# Reading a minibinder's interface, swap by swap

The target is the small subunit of 3-isopropylmalate dehydratase, and the starting design is a helical minibinder of 78 residues. All structures and binding outcomes here are computed, not measured.

Target sequence: MPKVHVFGRDHINTDEIIPARHLTTDVEAELAKFAMEDYDKDFVRRVESGDIVVAGADFGCGSSREHAVWALRGAGVGAVIAPNFARIFYRNAINNGFLALECERVTQAFQDGDEADLDLQGGTITNKRTGEALTFVPVPQFALDVQKAGGWLEYMREQEQRNALQEAGA

Starting design: SPFEEFQKLLKEFFDLVLDVEEGKGGEEKIKKAKEILDEIEEEFKDHLSNPDMRKLLNAAQRLHRRVVKKYRKKKKKQ

Folding the sequences together gives this model.
Amino acid sequence: MPKVHVFGRDHINTDEIIPARHLTTDVEAELAKFAMEDYDKDFVRRVESGDIVVAGADFGCGSSREHAVWALRGAGVGAVIAPNFARIFYRNAINNGFLALECERVTQAFQDGDEADLDLQGGTITNKRTGEALTFVPVPQFALDVQKAGGWLEYMREQEQRNALQEAGA
Amino acid sequence: SPFEEFQKLLKEFFDLVLDVEEGKGGEEKIKKAKEILDEIEEEFKDHLSNPDMRKLLNAAQRLHRRVVKKYRKKKKKQ
Repeated sequence: MPKVHVFGRDHINTDEIIPARHLTTDVEAELAKFAMEDYDKDFVRRVESGDIVVAGADFGCGSSREHAVWALRGAGVGAVIAPNFARIFYRNAINNGFLALECERVTQAFQDGDEADLDLQGGTITNKRTGEALTFVPVPQFALDVQKAGGWLEYMREQEQRNALQEAGA
Repeated sequence: SPFEEFQKLLKEFFDLVLDVEEGKGGEEKIKKAKEILDEIEEEFKDHLSNPDMRKLLNAAQRLHRRVVKKYRKKKKKQ
């Protein structure tokens, strides 16, 4: 069951998500070691694969660096849920197959360490401690397909492979 | 590098498709997406004869046709 990490401040920026001093590499596994370092330097020691980050409004503001998404994905974060996101961070998330889900009141509904049930198809996140369910903005199937592939480029490569198999099977 | 520029343009194409699929744009974004694909075909035909790049461009062209068909079908129902 994924656990929730609550970063309740609005306007958490890309320098807080991945500090500029670590941008000497594009290697996701190296960036992951420093995810959220300038907001909560102990985060990478607590996070487990599939865990959820719950954050305040305008998450991912500041520079347009794609490294912020890579760092969070590499650390094992399964989704970030916030009232809204900086436009470029949201676009980078989708393009990299990383879930950025828009949900009102999410920082008020969860405490750090709560277990959550994330239902992507039903469009809900449920707090297992309280039983409260919140509805997030539905994710279009196309975006879910891109996430499943691991990003836009992986999605495109899979489309060509699928077509080749269908033609051979026919 | 040529491959980095190819990917940058292809990502711009994909961003337009994503907007159309999310209901955040229509005919103008569909046309711009096609223009980017045409630009890629012309700009990179002599730089890279890489089969991987050709396959990606072909996949993008197929995706564009699918998105156009879906958009026009949805518009007729309105």

The binder rests its first and third helices against a largely helical site. The first lies across the target's Phe142, Val146 and Trp152 and reaches its Glu66, Arg91 and Asn95. The third follows the target helix running from Leu153 through Met156 and Glu160 to Asn163. Each variant makes one swap in the running best, which is initially the starting design.

## 1. Phe14Ser

Phe14, in the binder's first helix, nestles among the target's Phe142, Val146, Trp152, Tyr155 and Met156. With serine here, predicted affinity falls far below that of the running best.

The variant has no reliable placement on the target. Serine is small and polar, so it probably leaves this hydrophobic pocket unfilled.

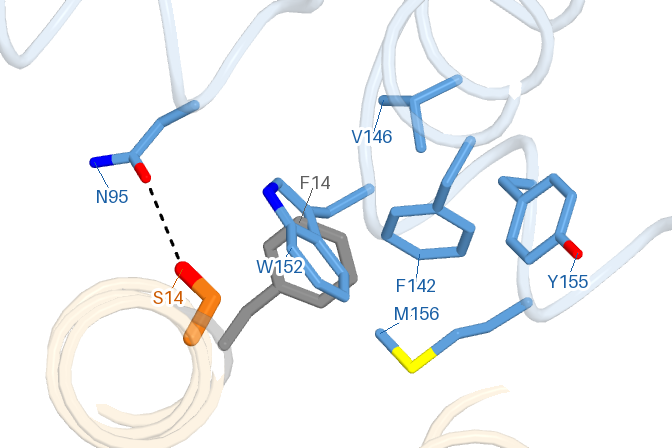
Phe14Ser near the target's Phe142, Trp152 and Met156, with the old side chain gray, the new one orange and target residues blue. The close-ups each come from a single predicted structure, whose polar contacts are dashed; the text follows the consensus of the predictions, so the two can differ.

## 2. Lys11Phe

The binder's Lys11, a turn earlier, forms a salt bridge with the target's Glu66 and lies against Asn95 and Trp152. In simulations of the complex, Lys11Phe is predicted to bind far less favorably than the running best.

No dependable pose emerges. A ring might suit the tryptophan, but it cannot pair with a glutamate, and losing that pairing may be the main cost.

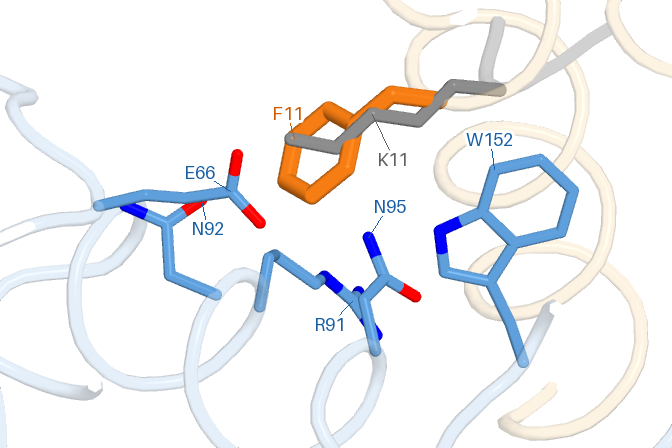
Lys11Phe beside the target's Glu66, Asn95 and Trp152.

## 3. Phe14Gln

Glutamine now replaces the binder ring that sits between the target's Phe142 and Trp152. Predicted binding heads steeply downward from the running best.

The docking is uncertain. Glutamine reaches farther than serine, but its amide is likely a poor partner for these greasy surroundings.

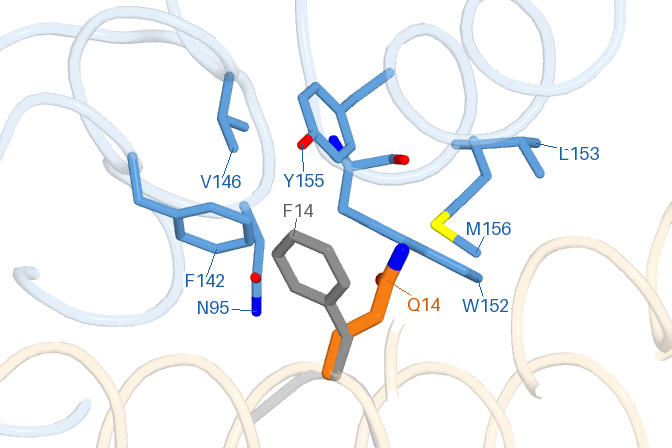
Phe14Gln, overlaid on the earlier pose, among the target's Phe142, Val146, Trp152 and Met156.

## 4. Val17Ala

Val17, on the binder's first helix, leans on the target's Phe142. The alanine variant is expected to be a much poorer binder than the running best.

It finds no convincing position. Removing just two methyl groups seems to matter, perhaps because they help enclose the target's ring.

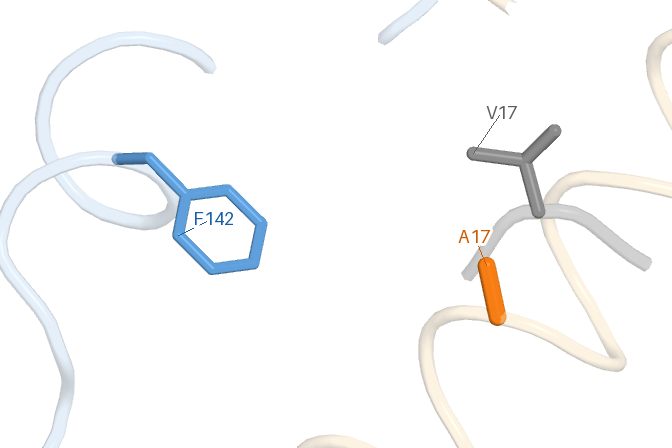
Val17Ala next to the target's Phe142.

## 5. Glu21Arg

One turn along, the binder's Glu21 also rests against the target's Phe142. What Glu21Arg does is sharply reduce predicted binding.

The complex is no longer modelled with confidence. The swap reverses a charge and adds length, but glutamate had no salt bridge to the target, so the contacts do not explain the loss.

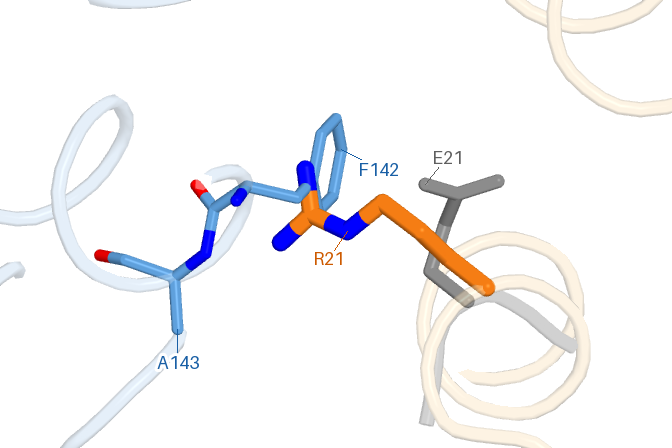
Glu21Arg, overlaid on the earlier pose, near the target's Phe142 and Ala143.

## 6. Leu18Asn

Leu18, in the binder's first helix, touches the target's Ile94 and Phe142. With asparagine in its place, computed affinity drops far beneath that of the running best.

No trustworthy arrangement appears. Asparagine has roughly leucine's shape, which suggests that polarity is the trouble between these nonpolar neighbors.

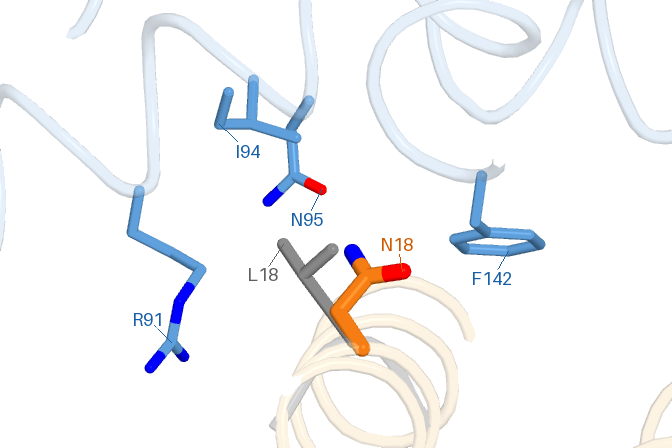
Leu18Asn, overlaid on the earlier pose, by the target's Ile94 and Phe142.

## 7. Ala60Glu

Ala60, in the binder's third helix, only grazes the target's Met156. The modelled Ala60Glu variant binds much less favorably than the running best.

Its position on the target is unresolved. A light contact need not mean spare room: glutamate may force bulk and charge into a tight, nonpolar space.

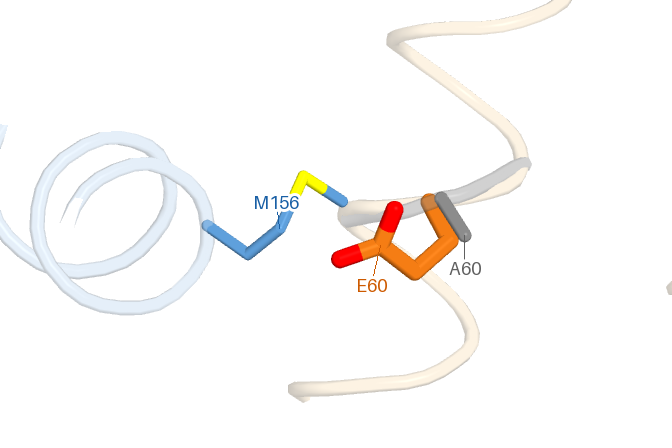
Ala60Glu, overlaid on the earlier pose, beside the target's Met156.

## 8. Phe14His

Histidine takes the place of the binder's Phe14, in the pocket lined by the target's Phe142, Val146 and Trp152. The predicted direction for binding is downward, and by a long way.

The variant lacks a credible pose. Aromaticity alone appears insufficient, since histidine is smaller and more polar than phenylalanine.

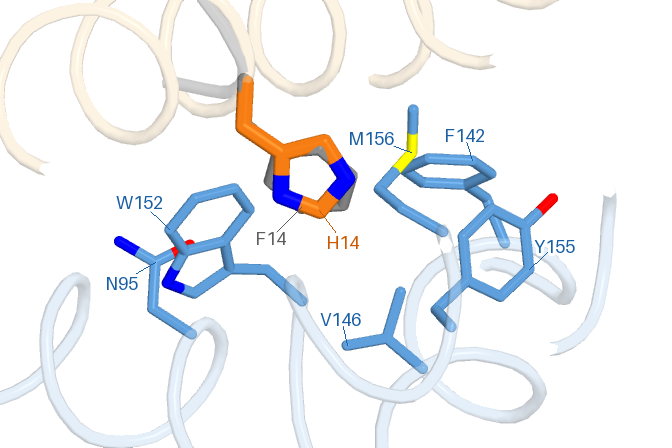
Phe14His, overlaid on the earlier pose, among the target's Phe142, Trp152 and Tyr155.

## 9. Leu18Phe

This swap puts a ring where the binder's Leu18 meets the target's Ile94 and Phe142. Leu18Phe is predicted to be a far poorer binder than the running best.

Its docking is doubtful too. Taken with the asparagine result, this suggests that the position needs both a nonpolar surface and about leucine's size.

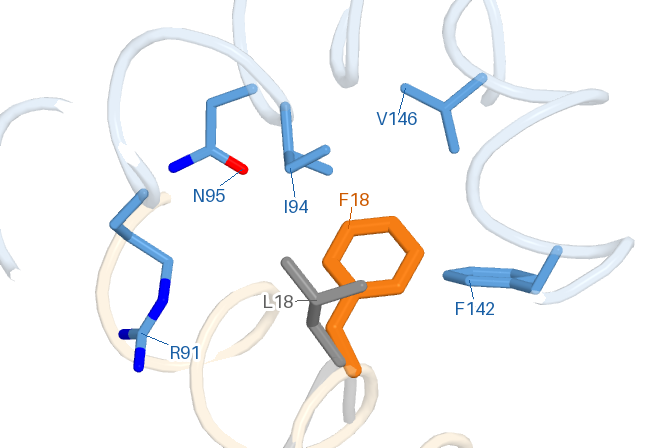
Leu18Phe, overlaid on the earlier pose, near the target's Arg91, Ile94 and Phe142.

## 10. Asp15Tyr

Asp15, on the binder's first helix, lies against the target's Arg91, forms a salt bridge with it and hydrogen-bonds to Asn95. The effect of Asp15Tyr is to reduce predicted binding.

No firm placement results. Tyrosine's long, bulky side chain probably cannot reproduce aspartate's close polar fit.

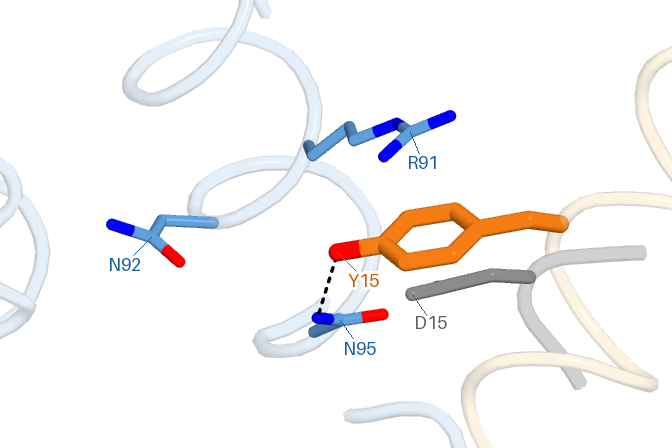
Asp15Tyr beside the target's Arg91, Asn92 and Asn95.

## 11. Asn58Arg

Asn58, in the binder's third helix, makes no lasting contact with the target. With arginine here, predicted affinity rises above that of the running best.

Arg58 just brushes the target's Glu160. So faint a contact explains little, though a long, positive side chain plausibly suits this glutamate-bearing helix. Asn58Arg is carried forward.

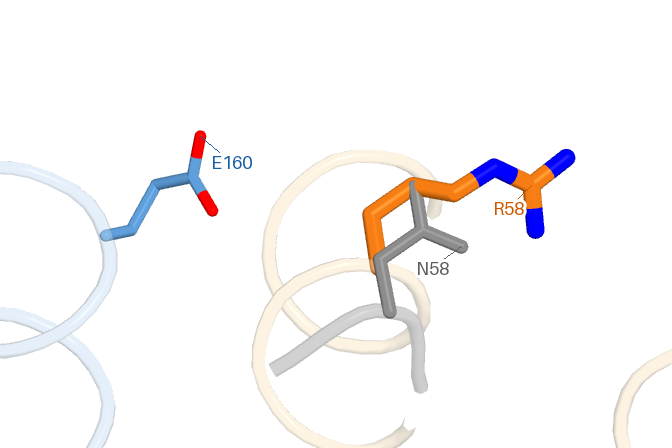
Asn58Arg near the target's Glu160.

## 12. Leu63Lys

In the new running best, Leu63 of the binder's third helix presses on the target's Phe142 and Met156. In simulations, Leu63Lys is predicted to bind far less favorably.

The partners settle into no clear arrangement. Lysine likely brings a charge into the hydrophobic center, where shedding its water is costly.

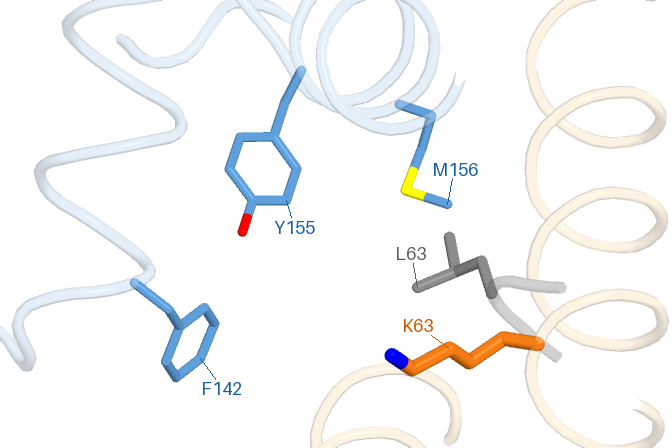
Leu63Lys by the target's Phe142, Tyr155 and Met156.

## 13. Lys55Phe

The binder's Lys55, earlier in that helix, lies along the target's Glu160. With Lys55Phe, computed binding turns sharply downward from the running best.

The pose becomes unreliable. Although lysine made no salt bridge here, its flexibility and positive charge may suit the acidic neighbor better than a rigid ring does.

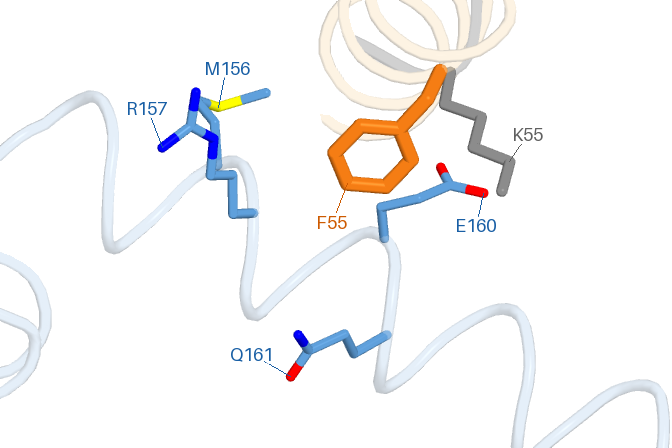
Lys55Phe, overlaid on the earlier pose, near the target's Arg157 and Glu160.

## 14. Asp15Asn

In the running best, the binder's Asp15 touches the target's Arg91 and hydrogen-bonds to Asn95, without the salt bridge seen at the start. Asp15Asn is expected to make a better binder.

Asn15 keeps the same contacts, so they do not account for the gain. Unlike tyrosine, it preserves a compact polar shape, and a neutral amide may be cheaper to bury than a carboxylate. The swap joins Asn58Arg in the running best.

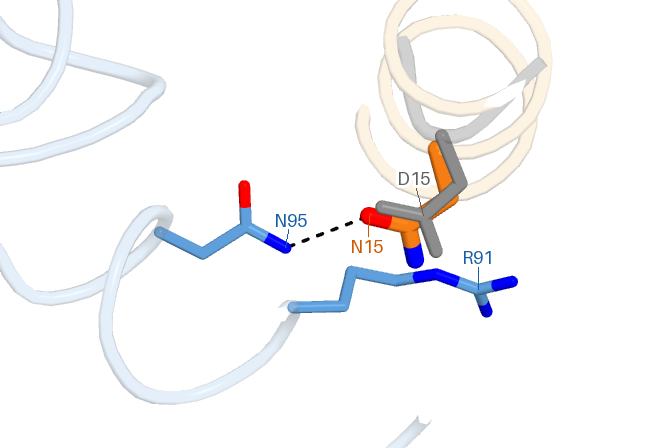
Asp15Asn beside the target's Arg91 and Asn95.

## 15. Lys11Glu

The binder's Lys11 still pairs with the target's Glu66 and rests on Trp152. Changing it to glutamate greatly reduces predicted binding relative to the running best.

Glu11 stays against Trp152 and gains a hydrogen bond to the target's Asn95, but it puts a negative charge close to Glu66. Both this swap and Lys11Phe remove the positive charge, which points to the salt bridge as what matters.

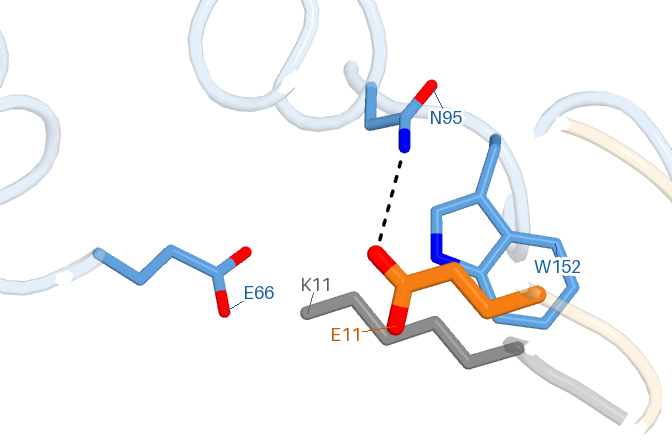
Lys11Glu among the target's Glu66, Asn95 and Trp152.

## 16. Glu22Leu

Glu22, in the binder's first helix, contacts Pro140 in a target loop. With leucine substituted, modelled affinity increases over the running best.

Leu22 keeps Pro140 and also reaches the target's Tyr90 and Ile94. It probably extends the hydrophobic contact onto a patch poorly served by a charged side chain. Glu22Leu is kept alongside Asn58Arg and Asp15Asn.

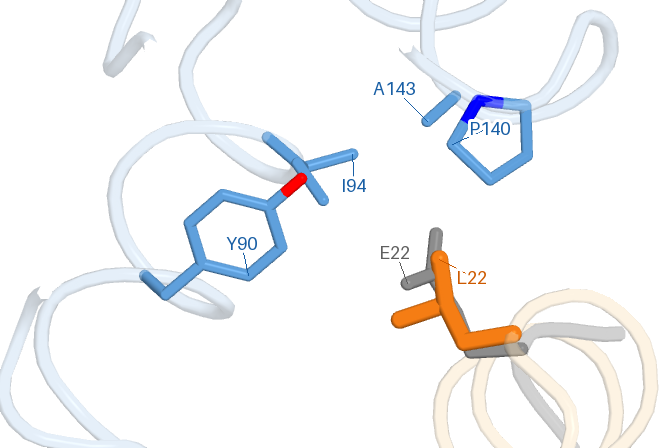
Glu22Leu against the target's Tyr90, Ile94 and Pro140.

## 17. Phe14Tyr

This swap adds a hydroxyl to the binder's Phe14, still surrounded by the target's Phe142, Val146, Trp152, Tyr155 and Met156. Phe14Tyr is predicted to bind less favorably than the running best.

Tyr14 touches and hydrogen-bonds to the target's Asn95 and retains Phe142, Val146 and Trp152, but loses Tyr155 and Met156. The binder's Leu63 picks up contact with Met156. The hydroxyl seems to shift the ring, and the new bond apparently does not repay the lost packing.

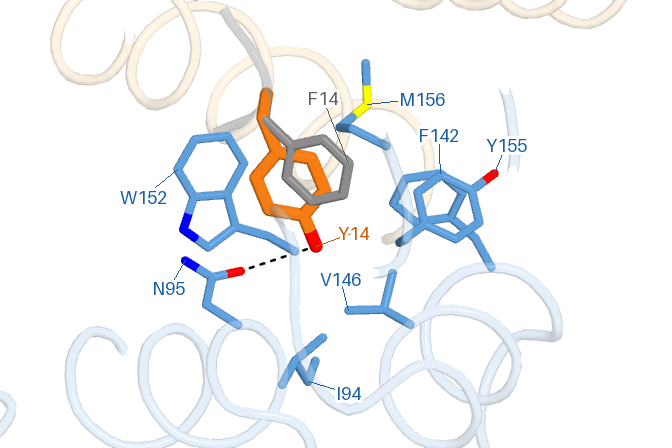
Phe14Tyr among the target's Asn95, Phe142, Trp152, Tyr155 and Met156.

## What this target wants

The best design overall combines Asp15Asn, Glu22Leu and Asn58Arg. It is predicted to bind far better than the start, with a confidently modelled interface in which the binder's Arg58 and Arg62 both form salt bridges with the target's Glu167.

Final design: SPFEEFQKLLKEFFNLVLDVELGKGGEEKIKKAKEILDEIEEEFKDHLSNPDMRKLLRAAQRLHRRVVKKYRKKKKKQ

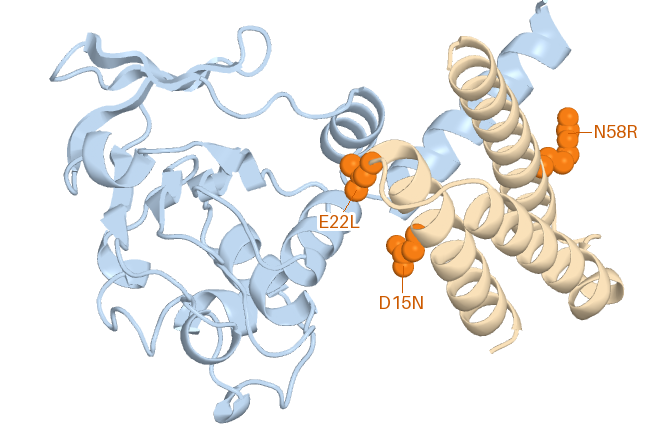
The final complex, with the target pale blue, the binder pale orange and the side chains changed from the start as orange spheres.

The predictions favor a closely fitted hydrophobic center. On the binder, that means phenylalanine at 14 in the pocket between the target's Phe142 and Trp152, with Val17, Leu18 and Leu63 gathered around Phe142. Leucine at 22 extends this surface toward the target's Tyr90, Ile94 and Pro140. The binder's Leu10 and Leu56 add nonpolar contacts, though neither was varied.

Around that center, the predictions favor matched polar side chains: lysine at 11 facing the target's Glu66, a compact neutral amide at 15 for its Arg91 and Asn95, and Lys55 and Arg58 along the helix carrying its Glu160 and Glu167. Glutamate is preferred to arginine at binder position 21, for unclear reasons.

They disfavor polar or charged groups at binder positions 14, 18, 60 and 63, a smaller side chain at 17, and aromatic rings at 11, 15, 18 and 55. At 11 and 14, even a new hydrogen bond does not appear to make up for a broken charge pair or disturbed packing.